Nanobody binding at a loop-rich site on a bacterial transglutaminase

This site on a Betaproteobacteria transglutaminase posed a mixed chemical problem. Built mostly of loops, it set hydrophobic side chains among charged ones and exposed backbone, so a binder had to cover greasy surface while giving nearby polar groups suitable partners. Structures and outcomes here were computed rather than measured, with each change in binding reflecting how a prediction rated that variant's interface.

Target sequence: MEQTLKTRFGQKPLQVFQAWRQTVAGARGLSDSARMEAINNFFNRNMAFVDDQILWGEVDYWATPLESIGKGGGDCEDFAIAKYFSLLEAGVDNAKLRLTYVKARIGGPESSVTQAHMVLTYYATPQAEPLVLDNLIGEIRPASRRPDLIPVFSFNRDGVYVPGATTASVDRLSRWKNLLQRMQQQGYYP

Starting nanobody (VHH): QVQLVESGGGLVQAGGSLRLSCAASGSFFDIITMGWYRQAPGKQREVVATSGRGGITAYADSVKGRFTISRDNDKNTVDLQMNNLKPEDTADYYCRALARGYDGYISDYWGQGTQVTVSS

Modelled complex:
Amino acid sequence: MEQTLKTRFGQKPLQVFQAWRQTVAGARGLSDSARMEAINNFFNRNMAFVDDQILWGEVDYWATPLESIGKGGGDCEDFAIAKYFSLLEAGVDNAKLRLTYVKARIGGPESSVTQAHMVLTYYATPQAEPLVLDNLIGEIRPASRRPDLIPVFSFNRDGVYVPGATTASVDRLSRWKNLLQRMQQQGYYP
Amino acid sequence: QVQLVESGGGLVQAGGSLRLSCAASGSFFDIITMGWYRQAPGKQREVVATSGRGGITAYADSVKGRFTISRDNDKNTVDLQMNNLKPEDTADYYCRALARGYDGYISDYWGQGTQVTVSS
Repeated sequence: MEQTLKTRFGQKPLQVFQAWRQTVAGARGLSDSARMEAINNFFNRNMAFVDDQILWGEVDYWATPLESIGKGGGDCEDFAIAKYFSLLEAGVDNAKLRLTYVKARIGGPESSVTQAHMVLTYYATPQAEPLVLDNLIGEIRPASRRPDLIPVFSFNRDGVYVPGATTASVDRLSRWKNLLQRMQQQGYYP
Repeated sequence: QVQLVESGGGLVQAGGSLRLSCAASGSFFDIITMGWYRQAPGKQREVVATSGRGGITAYADSVKGRFTISRDNDKNTVDLQMNNLKPEDTADYYCRALARGYDGYISDYWGQGTQVTVSS
């Protein structure tokens, strides 16, 4: 990972990369709650949010955690993906984590304006109310305290979930497959 | 509930400099990000530079090393220092803020824009 980072992105992101590796390693000994706080705070404090609201529906490239750290920022998908893989590496069970695509209501509860957004959701048990990890809000909140988010679908390495599902279909997104392949090439071994 | 007021646009010779400024005012719990976007005639709006809560910045590749974003959280301002300007930097420049209201909802605010023209 480190050599790939230096070769592709130079020396500038090296401090953040090293802090990332230390944060993940330190989180291995923690509870899932403490893992989520450490990893959520790391990315929200160390990546710049870049969002192109004009290009809705164009999801051409999903960055690996290494790529997001290397470029110093990303959009909401890049944050959610980076948190997902970092939590898996820290020891959170894949069955508890989903990348969740939402429509985020903008401008208050009466607004008809929504934006596509992605968050990471955590289920302590399959039937639990999920906790939401979001690059836009520093606090980790249960879904009932995020009424602005309207779920569309979610996914993880097990497959794709429709809203309310406790089990995944085996369908996989082509961007997801491409991301997994690039992570393996970068020295990440899930 | 948040107003964004831009200033500093104008006509400048190639190789010159301009400083854009944007001030946010009104009612909000906090401002999540502030940034600059631009739209050239016949092109899509694109991000130029952004600044988050902790002072973390990001730049489009086309402006790295020439443009510097700075944010003042006490004044709720974001500035864009543009150096070594090129004719391809000619565009309408828009300030954007993503802010959380006291009702907990996030809202997206845009300024009216300020025009930058870089002549050869």

Numbering is sequential along each chain and follows no antibody scheme. Residues belong to the binder unless marked as the target's.

In trial 1, introducing D103→L into CDR3 was a setback for predicted binding. The aspartate had only grazed target G108 and P109, and with leucine the binder could not be placed reliably. Such light contact did not explain the loss. D103 stayed.

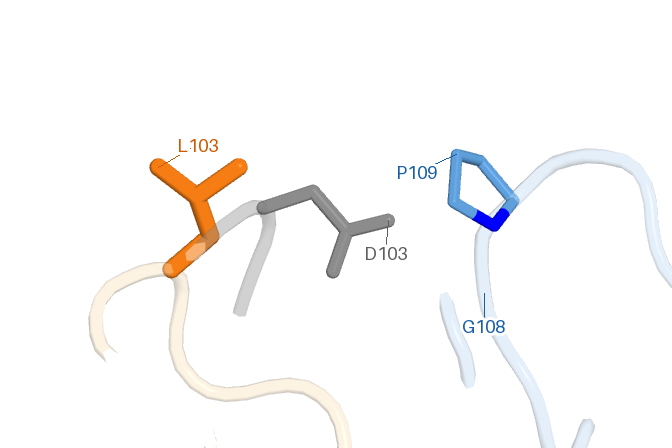
D103→L is shown near target G108 and P109, with the old side chain gray, the new one orange and target residues blue. In every panel, a dashed line is a polar contact in that particular model; some don't hold up in repeat predictions, and the text doesn't count them.

In trial 2, T33→I in CDR1 brought a decrease in predicted binding. Threonine had brushed target F49, whereas the variant had no dependable pose. The position may have needed a small or hydroxyl-bearing side chain, and T33 was kept.

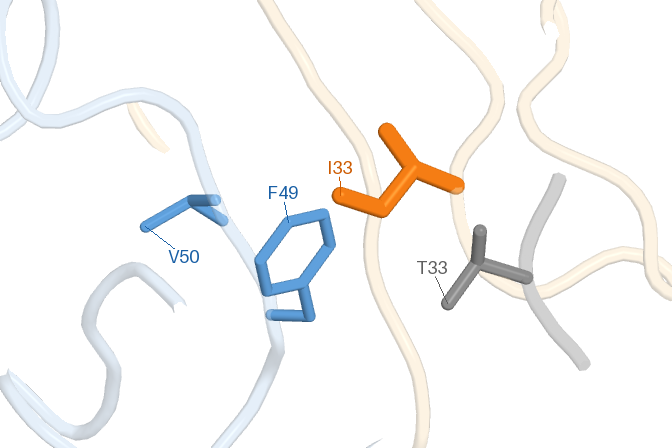
T33→I is shown beside target F49 and V50.

In trial 3, the Y105→W variant, modelled with the target, was seemingly a stronger binder. This CDR3 tyrosine had rested against target G108, P109 and D148. Tryptophan kept those contacts and added target R105 and P147, probably because its larger ring covered more surface. The variant became the running best.

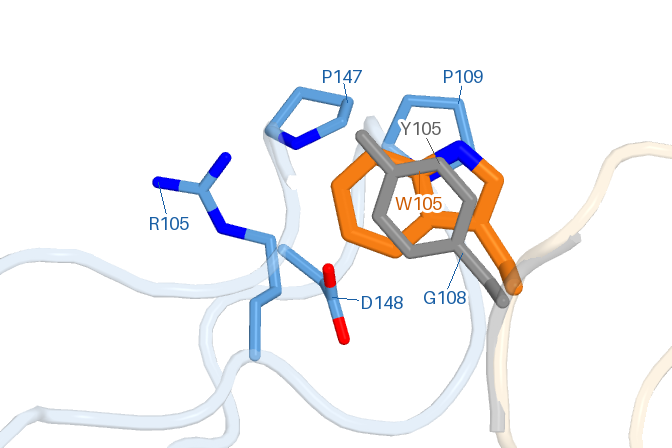
Y105→W is shown among target R105, G108, P109, P147 and D148.

In trial 4, the R53→S variant looked in prediction like a worse binder than the running best. The CDR2 arginine had hydrogen-bonded to the backbone of target L136, and without it the binder's placement was uncertain. Serine was presumably too short to reach, and R53 stayed.

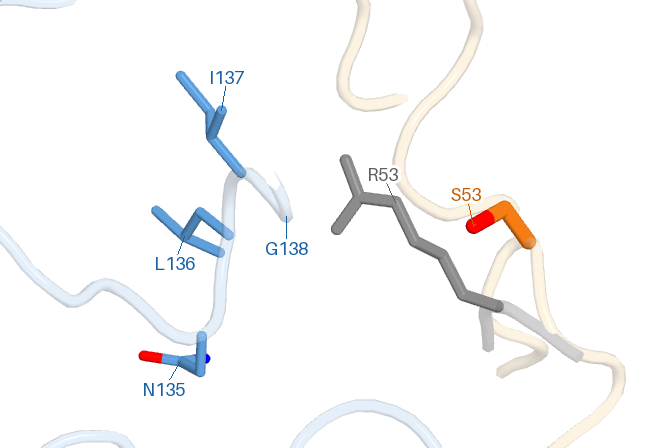
R53→S is shown with target N135, L136, I137 and G138.

In trial 5, I56→A in CDR2 strengthened predicted binding. Alanine lay against target N46, M47 and A48, as isoleucine had, while binder T50 gained contact with target V50. The smaller side chain may have let CDR2 settle closer. A56 was carried forward.

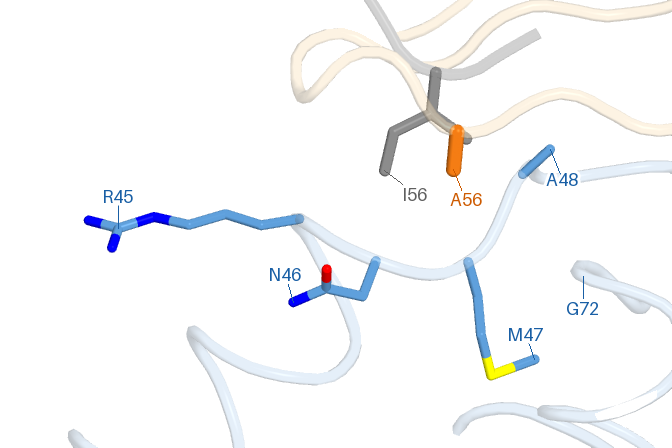
I56→A is shown with target R45, N46, M47, A48 and G72.

In trial 6, A58→V with R100→Q left predicted binding about unchanged relative to the running best. In CDR2, valine firmed up alanine's faint contact with target A48 and V50 and reached target G73. In CDR3, arginine had lain against target I137 and formed a salt bridge with target E139, whereas glutamine only skimmed target I137 and R141. A gain and a loss may have cancelled, and neither mutation was kept.

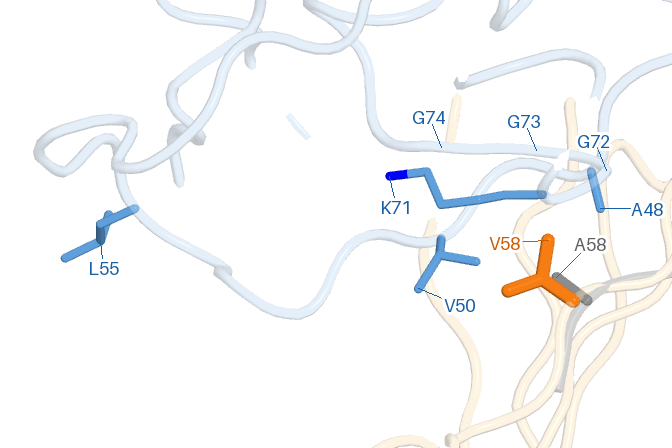
A58→V is shown near target A48, V50, G72 and G73.

In trial 7, introducing G104→D and I106→V into CDR3 improved predicted binding. Glycine had made no lasting contact, while aspartate formed a salt bridge with target R141. Valine kept the backbone hydrogen bond to target G107 but leaned on target I106 instead of target L136. Elsewhere, T33 gained packing against target F49, and R53 a hydrogen bond to the backbone of target N135. The new charge pair was a plausible cause, but this trial did not separate the mutations. Both entered the running best.

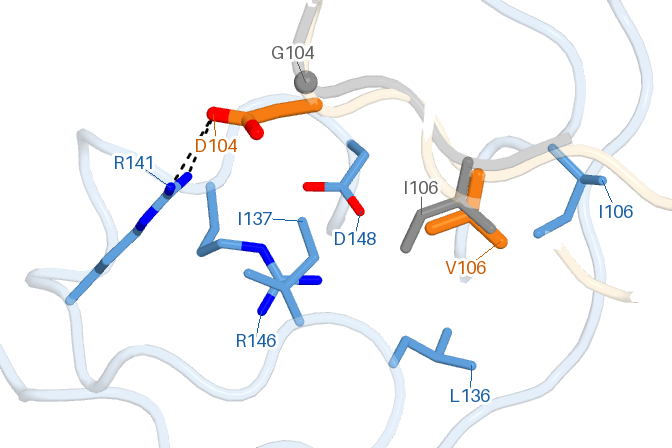
G104→D and I106→V are shown with target I106, L136, I137, R141, R146 and D148.

In trial 8, G54→E in CDR2 produced essentially no change in computed binding. Glutamate lay against target R45, which glycine had hardly reached. In the framework, Y37 lost its hydrogen bond to target D51, and K64 was no longer near the like charge of target K71. No salt bridge to target R45 appeared, perhaps explaining why the added charge brought nothing. G54 stayed.

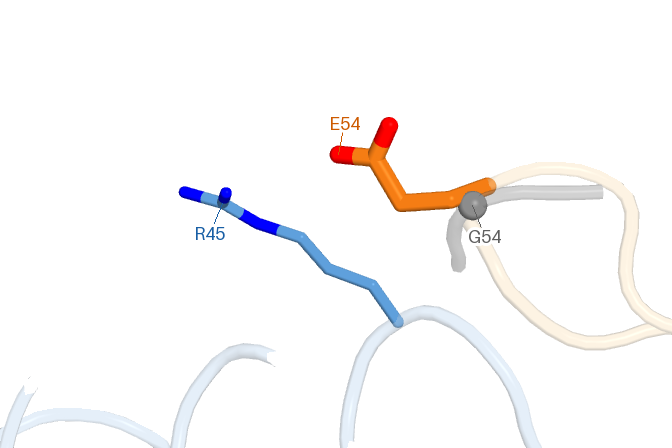
G54→E is shown next to target R45.

In trial 9, the variant with G54→S and V106→Y was modelled as a far weaker binder. Serine made closer contact with target R45, and tyrosine added target L136 to valine's contacts. However, T33 lost its packing against target F49, Y37 its bond to target D51, and R53 its bond to the backbone of target N135. The bulky ring may have shifted the binder, though serine could have contributed. Both were dropped.

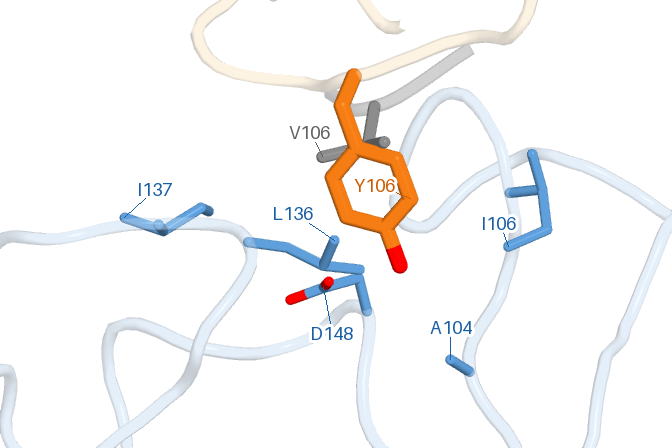
V106→Y is shown among target A104, I106, L136, I137 and D148.

In trial 10, the variant with G54→R and L98→Y was predicted to bind worse than the running best. In CDR3, tyrosine kept leucine's contact with target F49, added target D51 and L136, and hydrogen-bonded to target D51 and Q115. Arginine, unlike glycine, pressed a positive charge against target R45. The Y37 bond and the K64 charge contact disappeared as in trial 8. Either repulsion or crowding by the ring could have outweighed the new bonds, and neither mutation was kept.

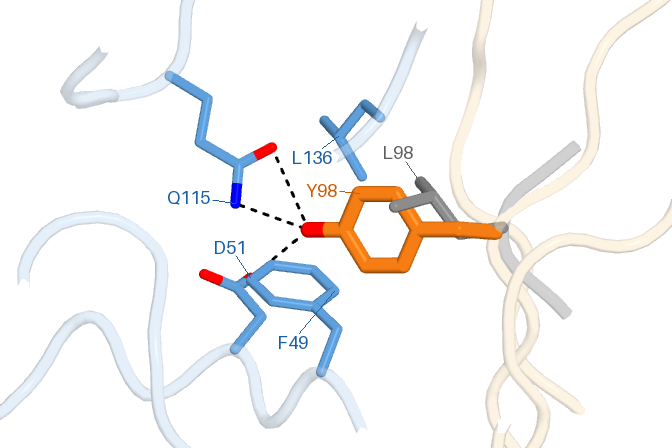
L98→Y is shown with target F49, D51, Q115 and L136.

In trial 11, introducing R100→Y and S107→D into CDR3 was a large setback for predicted binding. Arginine had engaged target I137 and E139, and serine had lightly touched target I106, G107 and G108. The variant had no trustworthy pose. Losing the salt bridge was a likely factor, though the aspartate's share was unknown, and the running best stood.

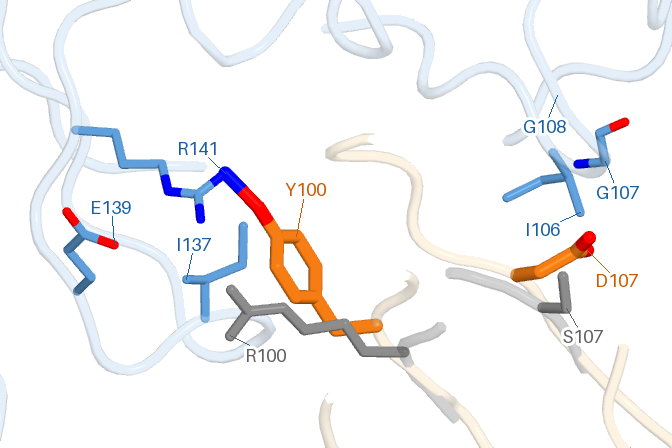
R100→Y and S107→D are shown with target I106, G107, G108, I137, E139 and R141.

In trial 12, R100→L caused a large decrease in predicted binding. Leucine still touched target I137 but could not pair with target E139. R53 also lost its bonds to the backbone of target N135 and L136, and L98 came away from target F49. A new bond from T50 to the backbone of target F49 and packing of D104 against target R141 did not compensate. Arginine's charge seemed worth having despite the nearby target R141, and R100 stayed.

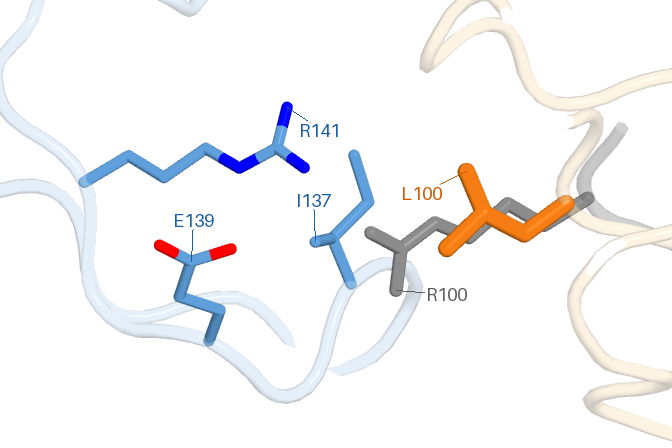
R100→L is shown beside target I137, E139 and R141.

In trial 13, the A56→V variant was seemingly a weaker binder in the modelled complex. Valine met target N46, M47 and A48 just as alanine had, but T33 lost its packing against target F49. Together with trial 5, this suggested that branched side chains here held the binder slightly away. A56 stayed.

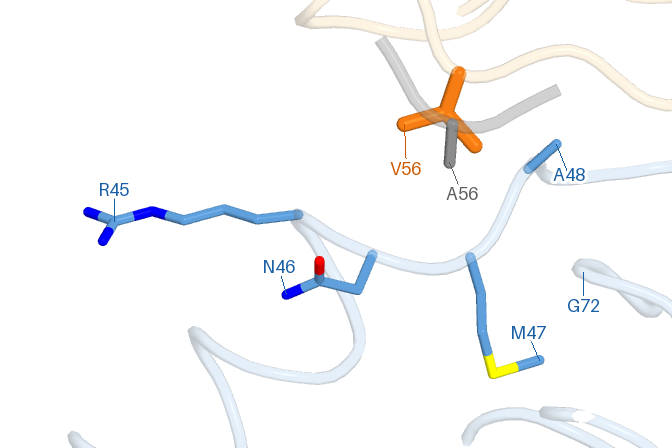
A56→V is shown with target R45, N46, M47, A48 and G72.

In trial 14, the variant with R100→Y and V106→I looked in prediction like a far worse binder than the running best. R100 had paired with target E139, and V106 had met target I106 and G107, but the variant could not be positioned with confidence. Trial 12 pointed to the missing arginine as the likelier cause. Both mutations were discarded.

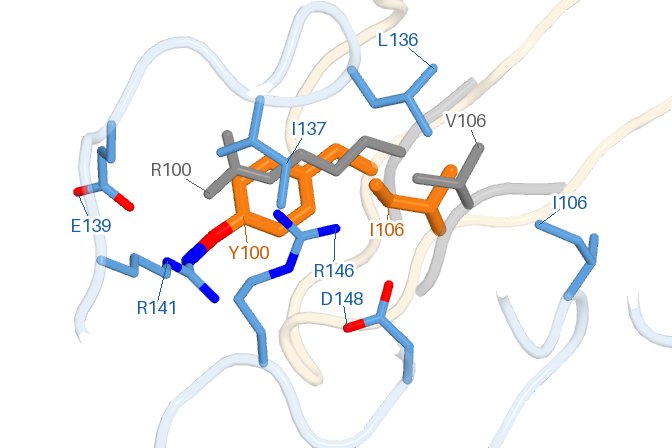
R100→Y and V106→I are shown with target I106, L136, I137, E139 and R141.

In trial 15, A58→V alone strengthened predicted binding. Alanine had only skirted target A48, V50 and K71 to G73, while valine sat firmly against target V50 and G72. Better hydrophobic filling apparently outweighed losing the Y37 bond to target D51 and the A56 contact with target N46. This supported the idea that R100→Q had masked a gain in trial 6. V58 joined the running best.

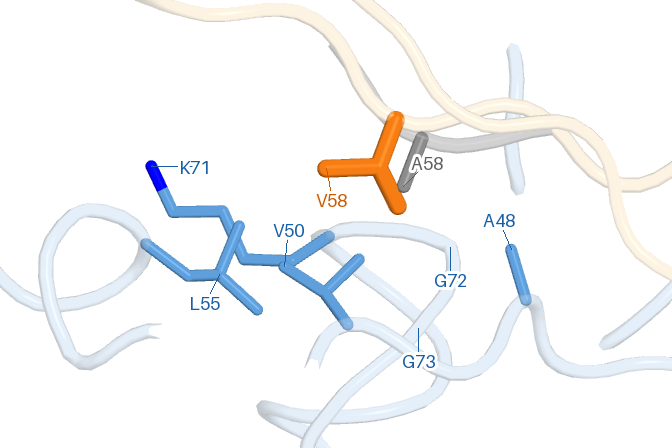
A58→V is shown among target A48, V50, L55, K71, G72 and G73.

In trial 16, V106→I left predicted binding about unchanged relative to the running best. Isoleucine kept the contact with target I106 and the backbone bond to target G107, and also reached target L136. Either aliphatic residue seemed to fit, suggesting that G104→D had driven the gain in trial 7 and R100→Y the loss in trial 14. V106 stayed.

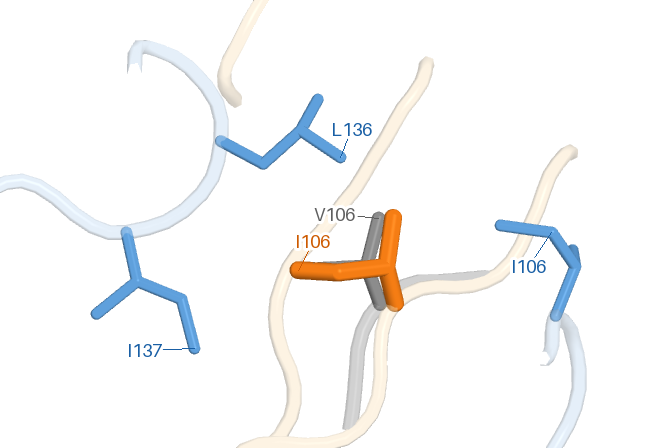
V106→I is shown beside target I106, L136 and I137.

The best design overall carried I56→A, A58→V, G104→D, Y105→W and I106→V. Its interface was modelled with confidence, and it was predicted to bind far better than the start.

Final sequence: QVQLVESGGGLVQAGGSLRLSCAASGSFFDIITMGWYRQAPGKQREVVATSGRGGATVYADSVKGRFTISRDNDKNTVDLQMNNLKPEDTADYYCRALARGYDDWVSDYWGQGTQVTVSS

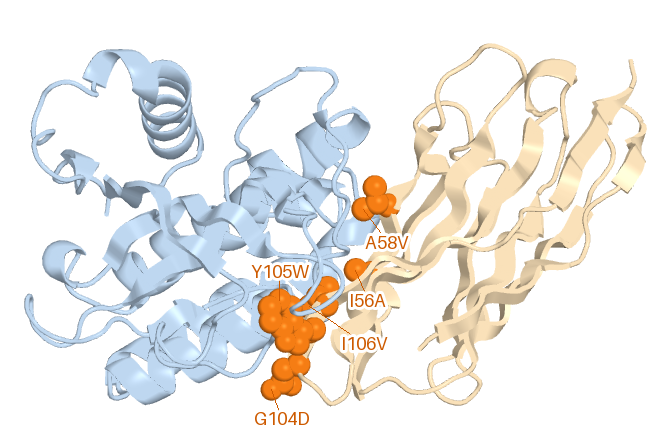
The whole final complex is shown with the target pale blue, the binder pale orange and the side chains that differ from the start as orange spheres.

Against this target, the predictions favored complementary charges in CDR3: R96 facing target D51, R100 facing target E139, and D104 facing target R141. They also favored a broad aromatic ring at 105 over target G108 and P109, and valine or isoleucine at 106, with its backbone bonded to target G107. T33 and L98 covered target F49, and the long R53 reached the backbone of target N135 and L136. In CDR2, the preferred fit was a small alanine at 56 and a valine at 58 against target V50.

The predictions disfavored leucine or tyrosine at 100 most strongly, and also serine at 53, branched residues at 56, isoleucine at 33 and leucine at 103. Tyrosine at 98 or 106 and arginine or serine at 54 appeared only in losing pairs, so the case against each was less certain. Added local contacts were no guarantee of better predicted binding, especially when contacts elsewhere were lost.